The target was the KANL3/Tex30 alpha/beta hydrolase-like domain-containing protein from Actinomycetes.

Target sequence: MTVAEAVGSALGIPVLRLDFPARLAGRRAPDRAPVAVAHVHEQAAAFCAEHRIEPDALLLGGRSYGGRMCSMAVAEGLPCAGLALLSYPLHPPGKPERLRVEHFGALVVPVLWVSGERDPFGRPDEVDAHVGAIPGPVTRVHLPGAHDVRGKDAEVAAAVVDWAARL

Starting antibody Fv, numbered sequentially along each chain: VH: EVQLQQSGPELVKPGASVKMSCKASGYTSFTYEIHWNKQSHGKSLEWIGYIDPYDGETGYNHKFKGKATLTVDKSSSTAYMDVRTLTSEDSAVYYCGRETHAVLQYWGQGTTLTVSS VL: DVLMTQTPLSLPVSLGDQASISCRSSQTIEYYGGNYFLEWYLQKPGQSPKLLIYKASNRLSGVPDRFSGSGSGTDFTLKISRVEAEDLGVYYCFQDVNNRFTFGGGTKLEIK

Modelled complex:
């Protein structure tokens, strides 16, 4: 059971597990950001229409690349009630100058930030240096582990459920 | 309103280089890909390349690789294109454009480059 | 690279006529699951191109409903159900399938 499915079950809400176009096409590399972000917008709108959800009641989020694309869509104005960032990749490993934070100043919704304490894509001190740029309220959750936070899906799901309940 | 303001016309000699600018305004974050296109007089549009201001990723039409270089200055919300080793075949109108949601919707007014001795 | 061949090169019309412009790619440009990043532009003399259609068939907001796009695989069509004077100019198709963008050669829509 995925984190998304566990969250949906616990909250009693519908869930969409989004696949990006590159995966749907069987491509090895991820989509360019414009393609992936467009897909987030399209799928969010379709999901809200299908389930008759007010757009500003949508919970949006993802792990690593998927979370980053969701955050870029929200920064562009995609309506949502909250944004869950799971193992957000602040920078490539070994390239801390290649920061992926330019859009943080536009994130005005509640944000959940869940990350591993040994994540080479963003150590806790690096996260602390950059999440302050997010105007929306940020909830930080630290878990043992690296980028994938393996074996902690239940803990990640519980953190998302707890955060979502307080929105 | 999204606007792309391009630098003015250039008259240059063969063998020189030119750097054109494309200043973006009307949106809060300079994170959208900027594309560059060439149109010689009376000819079709040709795609030159794109640059992603977010992480500096570029992609080029192989015809322009080594000829054109794309850069950005995030602090001024400006994209640049350098065209080197100019010949008369480089005389054209050059357009920048902003890609939004995989759609190249917004275009600058064009920069006319004339390469003449 | 993907070649985009537009036909006809020139399309003379009378106002009120239906117009049909074809764009054919040298290989399929399907990006994923029936989706095509194919755009149609109109360029009037001395102006930048203006987007009309994106993803093969989607009309940009503000574009009159007399414009429609269709097609799949390698064959794409722009139709104008009733040509008006403001529709005259050069039409281009534009595609992305492999982050290698290409334009068609253009079709000039002009008065007979």
């Amino acid at each position: 059971m995925t984190v998304a499915e566990a969250v949906g079950s616990a909250l009693g809400i519908p869930v969409l597990r989004l696949d990006f176009p590159a995966r749907l096409a069987g491509r090895r590399a991820p989509d360019r950001a414009p393609v992936a972000v467009a897909h987030v917008h399209e799928q969010a709108a379709a999901f809200c229409a299908e389930h008759r959800i007010e757009p500003d009641a949508l919970l949006l989020g993802g792990r690593s690349y998927g979370g980053r694309m969701c955050s870029m869509a929200v920064a562009e104005g995609l309506p949502c009630a909250g944004l869950a960032l799971l193992s957000y990749p602040l920078h490539p490993p070994g390239k801390p100058e290649r920061l992926r934070v330019e859009h943080f100043g536009a994130l005005v919704v509640p944000v959940l930030w869940v990350s591993g304490e040994r994540d080479p894509f963003g150590r806790p001190d690096e996260v602390d240096a950059h999440v302050g740029a997010i105007p929306g309220p940020v909830t930080r959750v630290h878990l043992p582990g690296a980028h994938d936070v393996r074996g902690k899906d239940a803990e990640v799901a519980a953190a998302v459920v707890d955060w979502a309940a307080r929105l | 309103e999204v606007q792309l303001q391009q630098s003015g016309p250039e008259l240059v000699k063969p063998g020189a280089s030119v750097k054109m600018s494309c200043k973006a305004s009307g949106y809060t974050s300079f994170t959208y890909e900027i594309h560059w296109n060439k149109q010689s007089h009376g000819k079709s549009l040709e795609w030159i390349g794109y640059i992603d201001p977010y992480d500096g990723e570029t992609g080029y039409n192989h015809k322009f690789k080594g000829k054109a270089t794309l850069t950005v200055d995030k602090s001024s919300s400006t994209a640049y294109m350098d065209v080197r080793t100019l010949t008369s075949e480089d005389s054209a109108v050059y357009y920048c454009g902003r890609e939004t949601h995989a759609v190249l919707q917004y275009w600058g007014q064009g920069t006319t480059l004339t390469v003449s001795s | 690279d993907v070649l985009m061949t537009q036909t006809p090169l020139s399309l003379p019309v009378s106002l009120g006529d239906q117009a049909s412009i074809s764009c054919r790619s040298s290989q399929t440009i399907e990006y994923y699951g029936g989706n095509y990043f194919l755009e149609w532009y109109l360029q009037k003399p001395g102006q930048s191109p203006k987007l009309l259609i994106y993803k093969a068939s989607n009309r940009l907001s503000g574009v009159p409903d007399r414009f429609s796009g269709s097609g799949s695989g390698t064959d794409f069509t722009l139709k104008i159900s009733r040509v008006e004077a403001e529709d005259l100019g050069v039409y281009y198709c534009f595609q992305d399938v492999n982050n290698r963008f290409t334009f068609g050669g253009g079709t000039k829509l002009e008065i007979k």

All structures and binding effects described here were computed by a model, and none is an experimental finding.

When light asparagine 99 was changed to glutamate, the complex was predicted to form less readily. The asparagine, in CDR-L3, had hydrogen-bonded to target Arg32, whereas the glutamate only rested against it. Heavy Glu33, heavy Glu99 and light Asp96 already paired with that arginine in the parent, so another acid may have crowded the site with negative charge. The mutation was discarded.

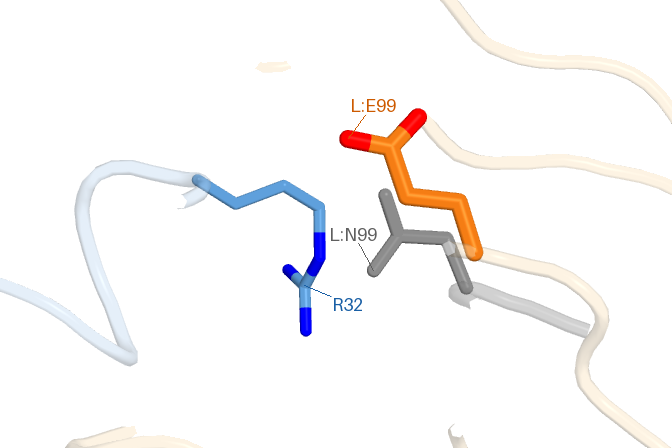
Light asparagine 99 to glutamate beside target Arg32, with the old side chain in gray, the new in orange and the target in blue. Here and below, any dashes link polar atoms that lie close in one sampled model; the text counts only contacts that most of the models share.

Predicted binding by the heavy alanine 102 to glycine variant trailed far behind that of the parent. This CDR-H3 alanine had lain against target Val35. Glycine removes the methyl group and frees the backbone, either of which could have mattered, but the variant could not be placed reliably on the target. Alanine was retained.

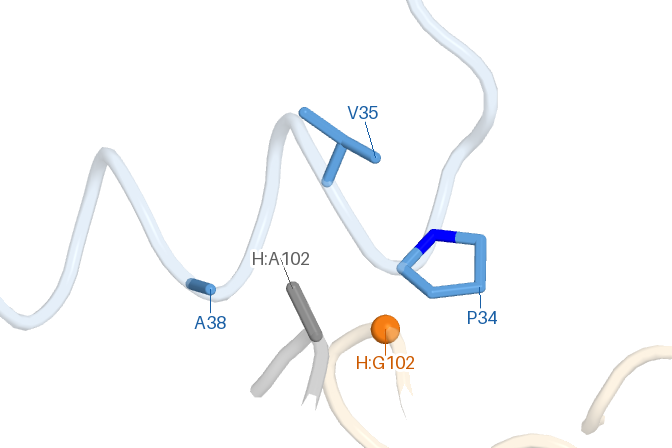
Heavy alanine 102 to glycine, with target Pro34, Val35 and Ala38.

With light lysine 55 changed to phenylalanine, the antibody was modelled as a much looser binder and was set aside. The CDR-L2 lysine had formed a salt bridge with target Glu42, which an uncharged ring cannot replace. That loss was a plausible cause, although no trustworthy binding arrangement emerged to confirm it.

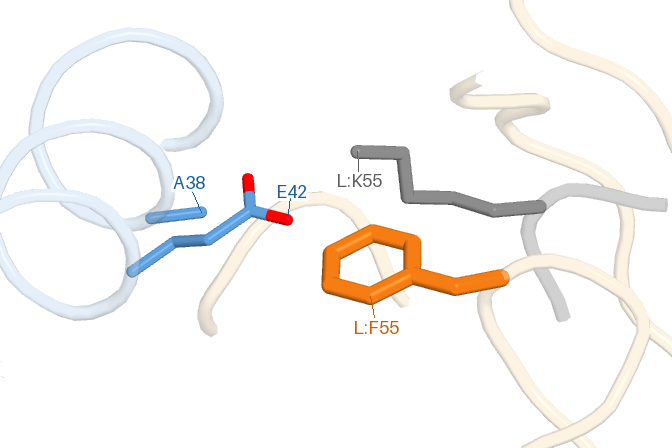
Light lysine 55 to phenylalanine, with target Ala38 and Glu42.

The outcome of heavy threonine 31 to leucine with heavy glutamate 33 to tyrosine, both in CDR-H1, was a predicted gain in binding. Threonine had touched target Glu102, while leucine settled among target Ala33, Val37, Met72 and Glu76, a largely nonpolar patch suited to its side chain. Tyrosine gave up the salt bridge to target Arg32 but stayed against that residue and Pro34. Nearby, heavy Phe30 reached target His103 and heavy Tyr32 left target Glu76. Better nonpolar burial may have outweighed the lost charge pair, though the mutations could not be credited separately. This variant became the parent.

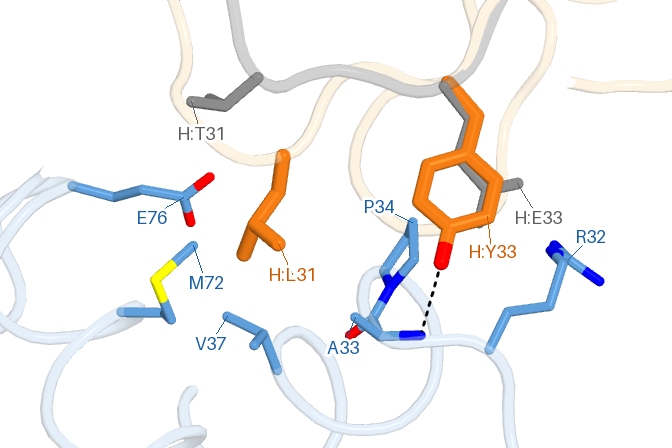
Heavy threonine 31 to leucine and glutamate 33 to tyrosine, with the old binder laid onto the new pose near target Arg32, Ala33, Pro34, Val37, Met72 and Glu76.

Once heavy serine 29 was changed to asparagine and light tyrosine 31 to proline, the complex was expected to form far less readily. Asparagine still touched target Glu76 but lacked the serine's hydrogen bond. The CDR-L1 tyrosine had covered target Pro21, Arg27 and Val35 and hydrogen-bonded to Arg27 and Asp31; proline made no lasting contact. Losing the ring seemed the likelier cause, and neither mutation was kept.

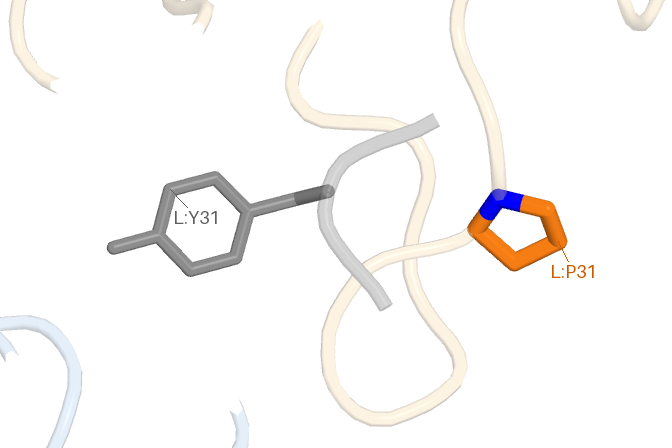
Light tyrosine 31 to proline, with the old binder laid onto the new pose and no target residue close enough to draw.

Modelled binding by the variant combining heavy tyrosine 54 to glutamate with light glutamate 30 to serine fell short of the parent's. The CDR-H2 tyrosine had hydrogen-bonded to the target backbone from Arg100 to Glu102, and to His103. Glutamate kept the His103 bond and gained a salt bridge with target Arg68, but lost the backbone bonds, apparently a poor exchange. The light serine merely grazed target Arg27, where the glutamate had made no stable contact. The parent was unchanged.

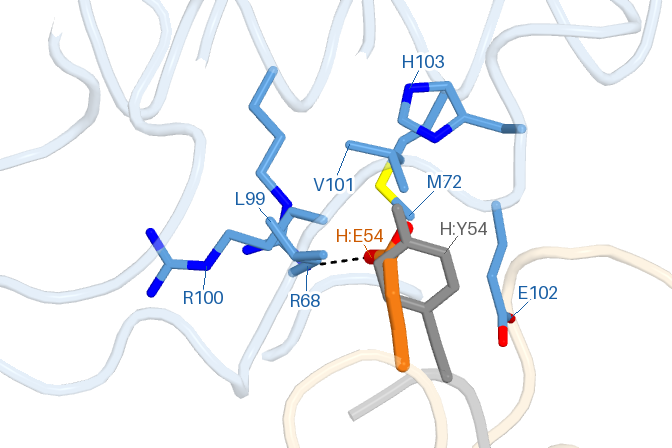
Heavy tyrosine 54 to glutamate, with target Arg68, Met72 and Leu99 through His103.

Changing heavy proline 53 to threonine gave a binder predicted to be tighter, and the mutation was carried forward. Neither residue made sustained contact with the target, and elsewhere contacts were only lost, including that of heavy Leu31 with target Glu76. The contacts therefore did not explain the gain, though removing proline may have let CDR-H2 adjust.

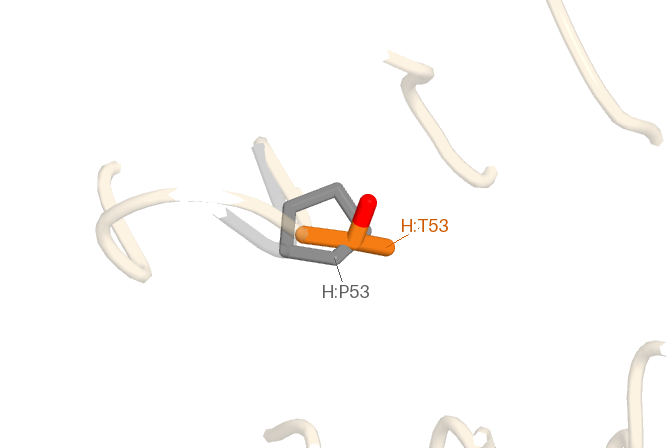
Heavy proline 53 to threonine, with no target residue close enough to draw.

The result of heavy tyrosine 54 to serine with light aspartate 96 to isoleucine was a computed loss of binding. Serine hydrogen-bonded to target Arg68 but abandoned the tyrosine's contacts with Met72 and the Arg100 to His103 loop. Isoleucine, in CDR-L3, only brushed target Arg32, ending the aspartate's salt bridge, and light Asn99 lost its hydrogen bond there too. Either site could have been responsible, and both mutations were dropped.

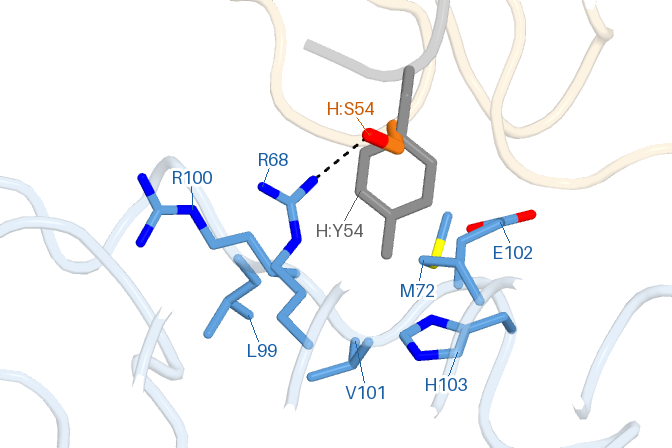
Heavy tyrosine 54 to serine, with target Arg68, Met72 and Leu99 through His103.

When heavy leucine 31 was changed to glycine and light tyrosine 32 to asparagine, the complex was predicted to form much less readily. Glycine left the target patch of Ala33, Pro34, Val37 and Met72 without the leucine's cover. The CDR-L1 tyrosine had spanned target Pro21, Leu24, Ala25 and His39, of which asparagine reached only Leu24. Stripping nonpolar surface from both chains probably accounted for the decline, and the parent stood.

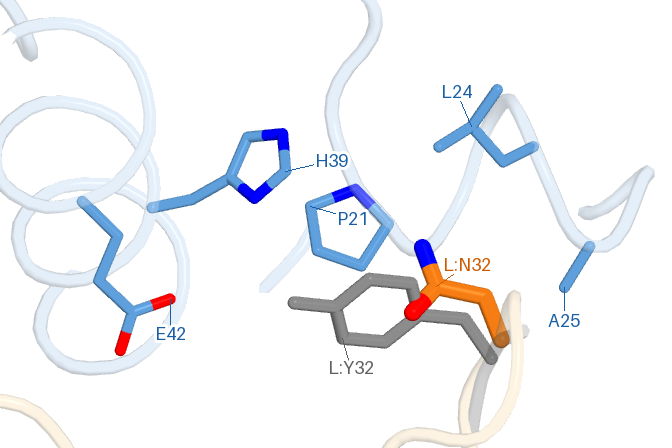
Light tyrosine 32 to asparagine, with target Pro21, Leu24, Ala25, His39 and Glu42.

Computed binding by the variant carrying heavy serine 29 to tyrosine and light glycine 33 to asparagine surpassed that of the parent, which it replaced. The CDR-H1 tyrosine leaned on target Glu76 without the serine's hydrogen bond. In CDR-L1, asparagine made glancing contact with target Leu24, where glycine had made no consistent contact. These modest differences did not clearly explain the improvement or assign it to either mutation.

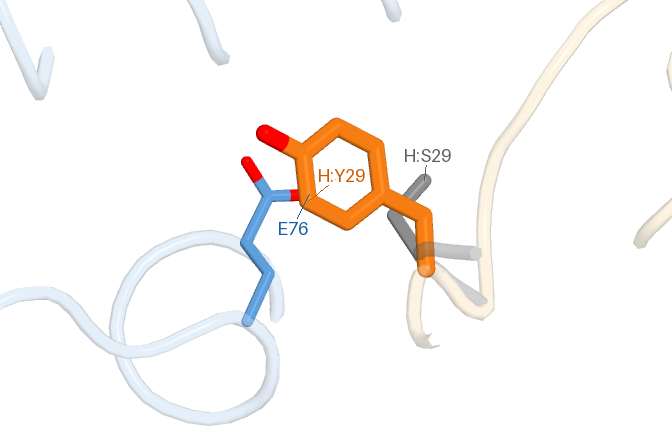
Heavy serine 29 to tyrosine beside target Glu76.

With heavy phenylalanine 30 and light tyrosine 31 both changed to glutamate, the antibody was expected to bind far more loosely. The phenylalanine had nestled among target Ala75, Glu102, His103 and Ala106, and the tyrosine had bridged target Pro21, Arg27, Asp31 and Val35. Each acid removed a ring and risked repulsion, from Glu102 and Asp31 respectively. This reading remained tentative because the modelled complex was unreliable. The variant was discarded.

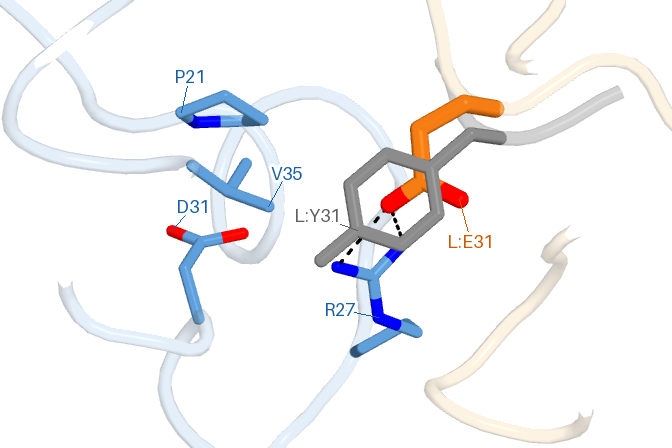
Light tyrosine 31 to glutamate, with target Pro21, Arg27, Asp31 and Val35.

The outcome of heavy leucine 31 to asparagine with heavy tyrosine 54 to alanine was a predicted loss of binding. The polar asparagine retained target Met72 but lost Ala33 and Pro34, while alanine scarcely reached target Arg68 and Leu99. Heavy Asp55 gained salt bridges to target Arg68 and Arg100, which apparently did not make up for the missing bulk and hydrogen bonds. Neither mutation was adopted.

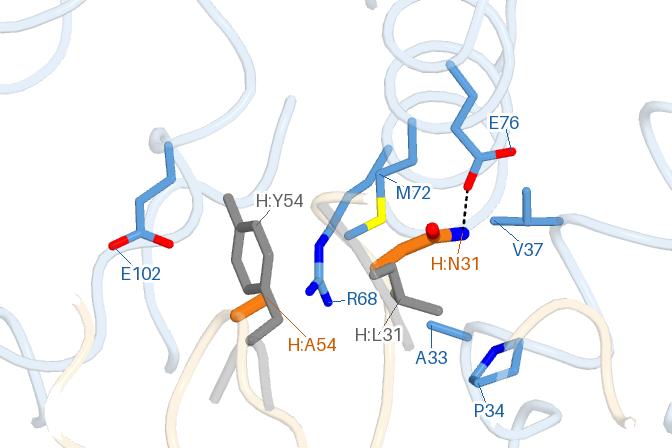
Heavy tyrosine 54 to alanine and leucine 31 to asparagine, with target Ala33, Pro34, Val37, Arg68, Met72, Glu76 and Glu102.

After heavy tyrosine 33 was changed to tryptophan and heavy tyrosine 54 to proline, the complex was modelled as forming far less readily. Tryptophan met the same target residues, Arg32 and Pro34, but heavy Tyr50 lost its hold on Arg32. Proline touched only target Arg100 and made none of the tyrosine's hydrogen bonds. Heavy Asp55 again gained salt bridges without rescuing the variant. Crowding by the larger ring or distortion of CDR-H2 may have deepened the loss, and both tyrosines were kept.

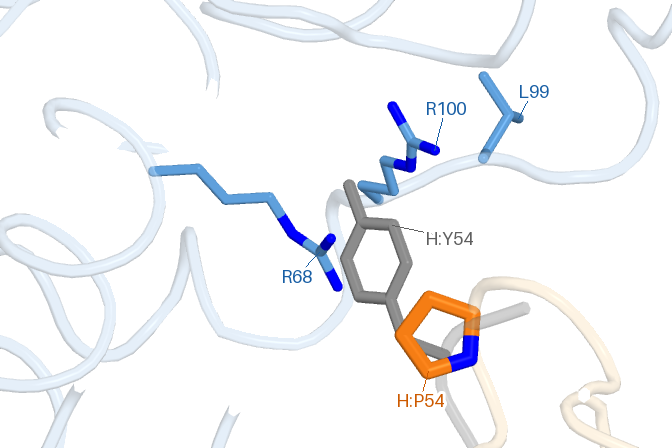
Heavy tyrosine 54 to proline, with the old binder laid onto the new pose near target Arg68, Leu99 and Arg100.

Predicted binding by the variant with heavy tyrosine 29 to glutamate and light asparagine 99 to threonine resembled that of the parent, which was retained. Glutamate stayed against target Glu76 despite their like charges, and threonine stayed against target Arg32 without a hydrogen bond. Unless the effects cancelled, neither the ring nor that bond was essential. This suggested that the earlier glutamate at light position 99 had suffered from more than a lost hydrogen bond.

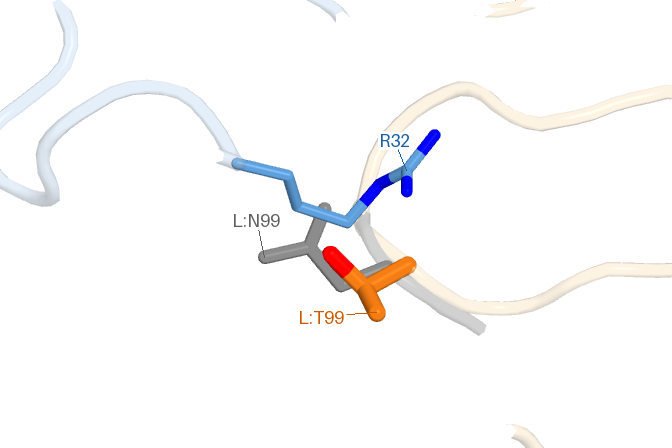
Light asparagine 99 to threonine beside target Arg32.

Changing light tyrosine 32 to threonine gave a binder predicted to be looser, and it was not kept. Threonine held on to target Pro21 but lost Leu24 and His39. As a lone mutation, it supported the inference that this position needed a large side chain to span those residues.

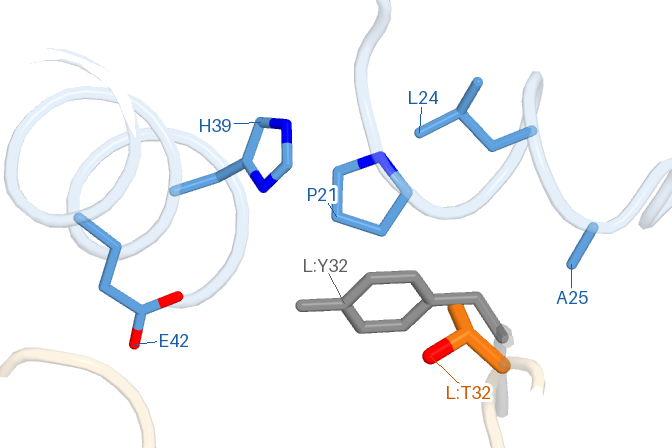
Light tyrosine 32 to threonine, with target Pro21, Leu24, Ala25, His39 and Glu42.

The best design overall thus carried heavy serine 29 to tyrosine, threonine 31 to leucine, glutamate 33 to tyrosine and proline 53 to threonine, together with light glycine 33 to asparagine. It was predicted to bind far better than the starting antibody, through a confidently modelled interface.

Final sequence: VH: EVQLQQSGPELVKPGASVKMSCKASGYTYFLYYIHWNKQSHGKSLEWIGYIDTYDGETGYNHKFKGKATLTVDKSSSTAYMDVRTLTSEDSAVYYCGRETHAVLQYWGQGTTLTVSS VL: DVLMTQTPLSLPVSLGDQASISCRSSQTIEYYNGNYFLEWYLQKPGQSPKLLIYKASNRLSGVPDRFSGSGSGTDFTLKISRVEAEDLGVYYCFQDVNNRFTFGGGTKLEIK

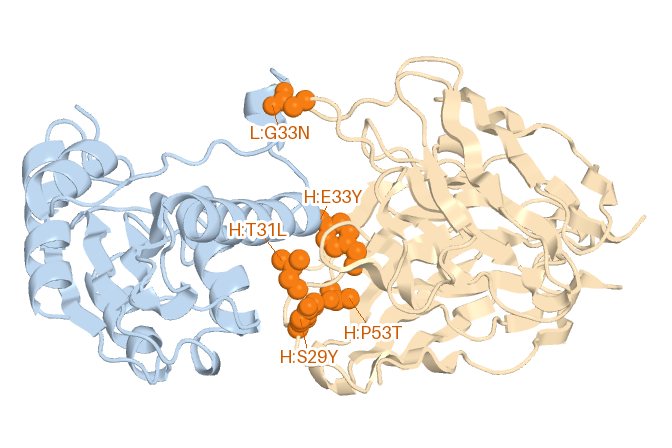
The whole final complex, with the target in pale blue, the binder in pale orange and side chains that differ from the start as orange spheres.

Taken together, the predictions favored large nonpolar or aromatic side chains across this target: heavy Phe30 by target Ala75 and His103, heavy Leu31 on target Ala33, Pro34 and Met72, and light Tyr31 and Tyr32 around target Pro21. They also favored heavy Tyr54, which combined a ring with hydrogen bonds to the target's Val101 to His103 segment. Much of this evidence came from paired mutations, whereas single mutations supported light Tyr32, heavy Ala102 against target Val35, light Lys55 opposite target Glu42, and threonine over proline at heavy position 53.

At target Arg32, the preferred arrangement mixed the acids heavy Glu99 and light Asp96 with the rings of heavy Tyr33, heavy Tyr50 and light Phe101, and with a neutral polar residue at light position 99. Heavy position 29 appeared more tolerant. The predictions argued against adding another acid beside Arg32, shrinking the contacting rings or replacing them with proline, and trading close-fitting side chains for new salt bridges to target Arg68 and Arg100.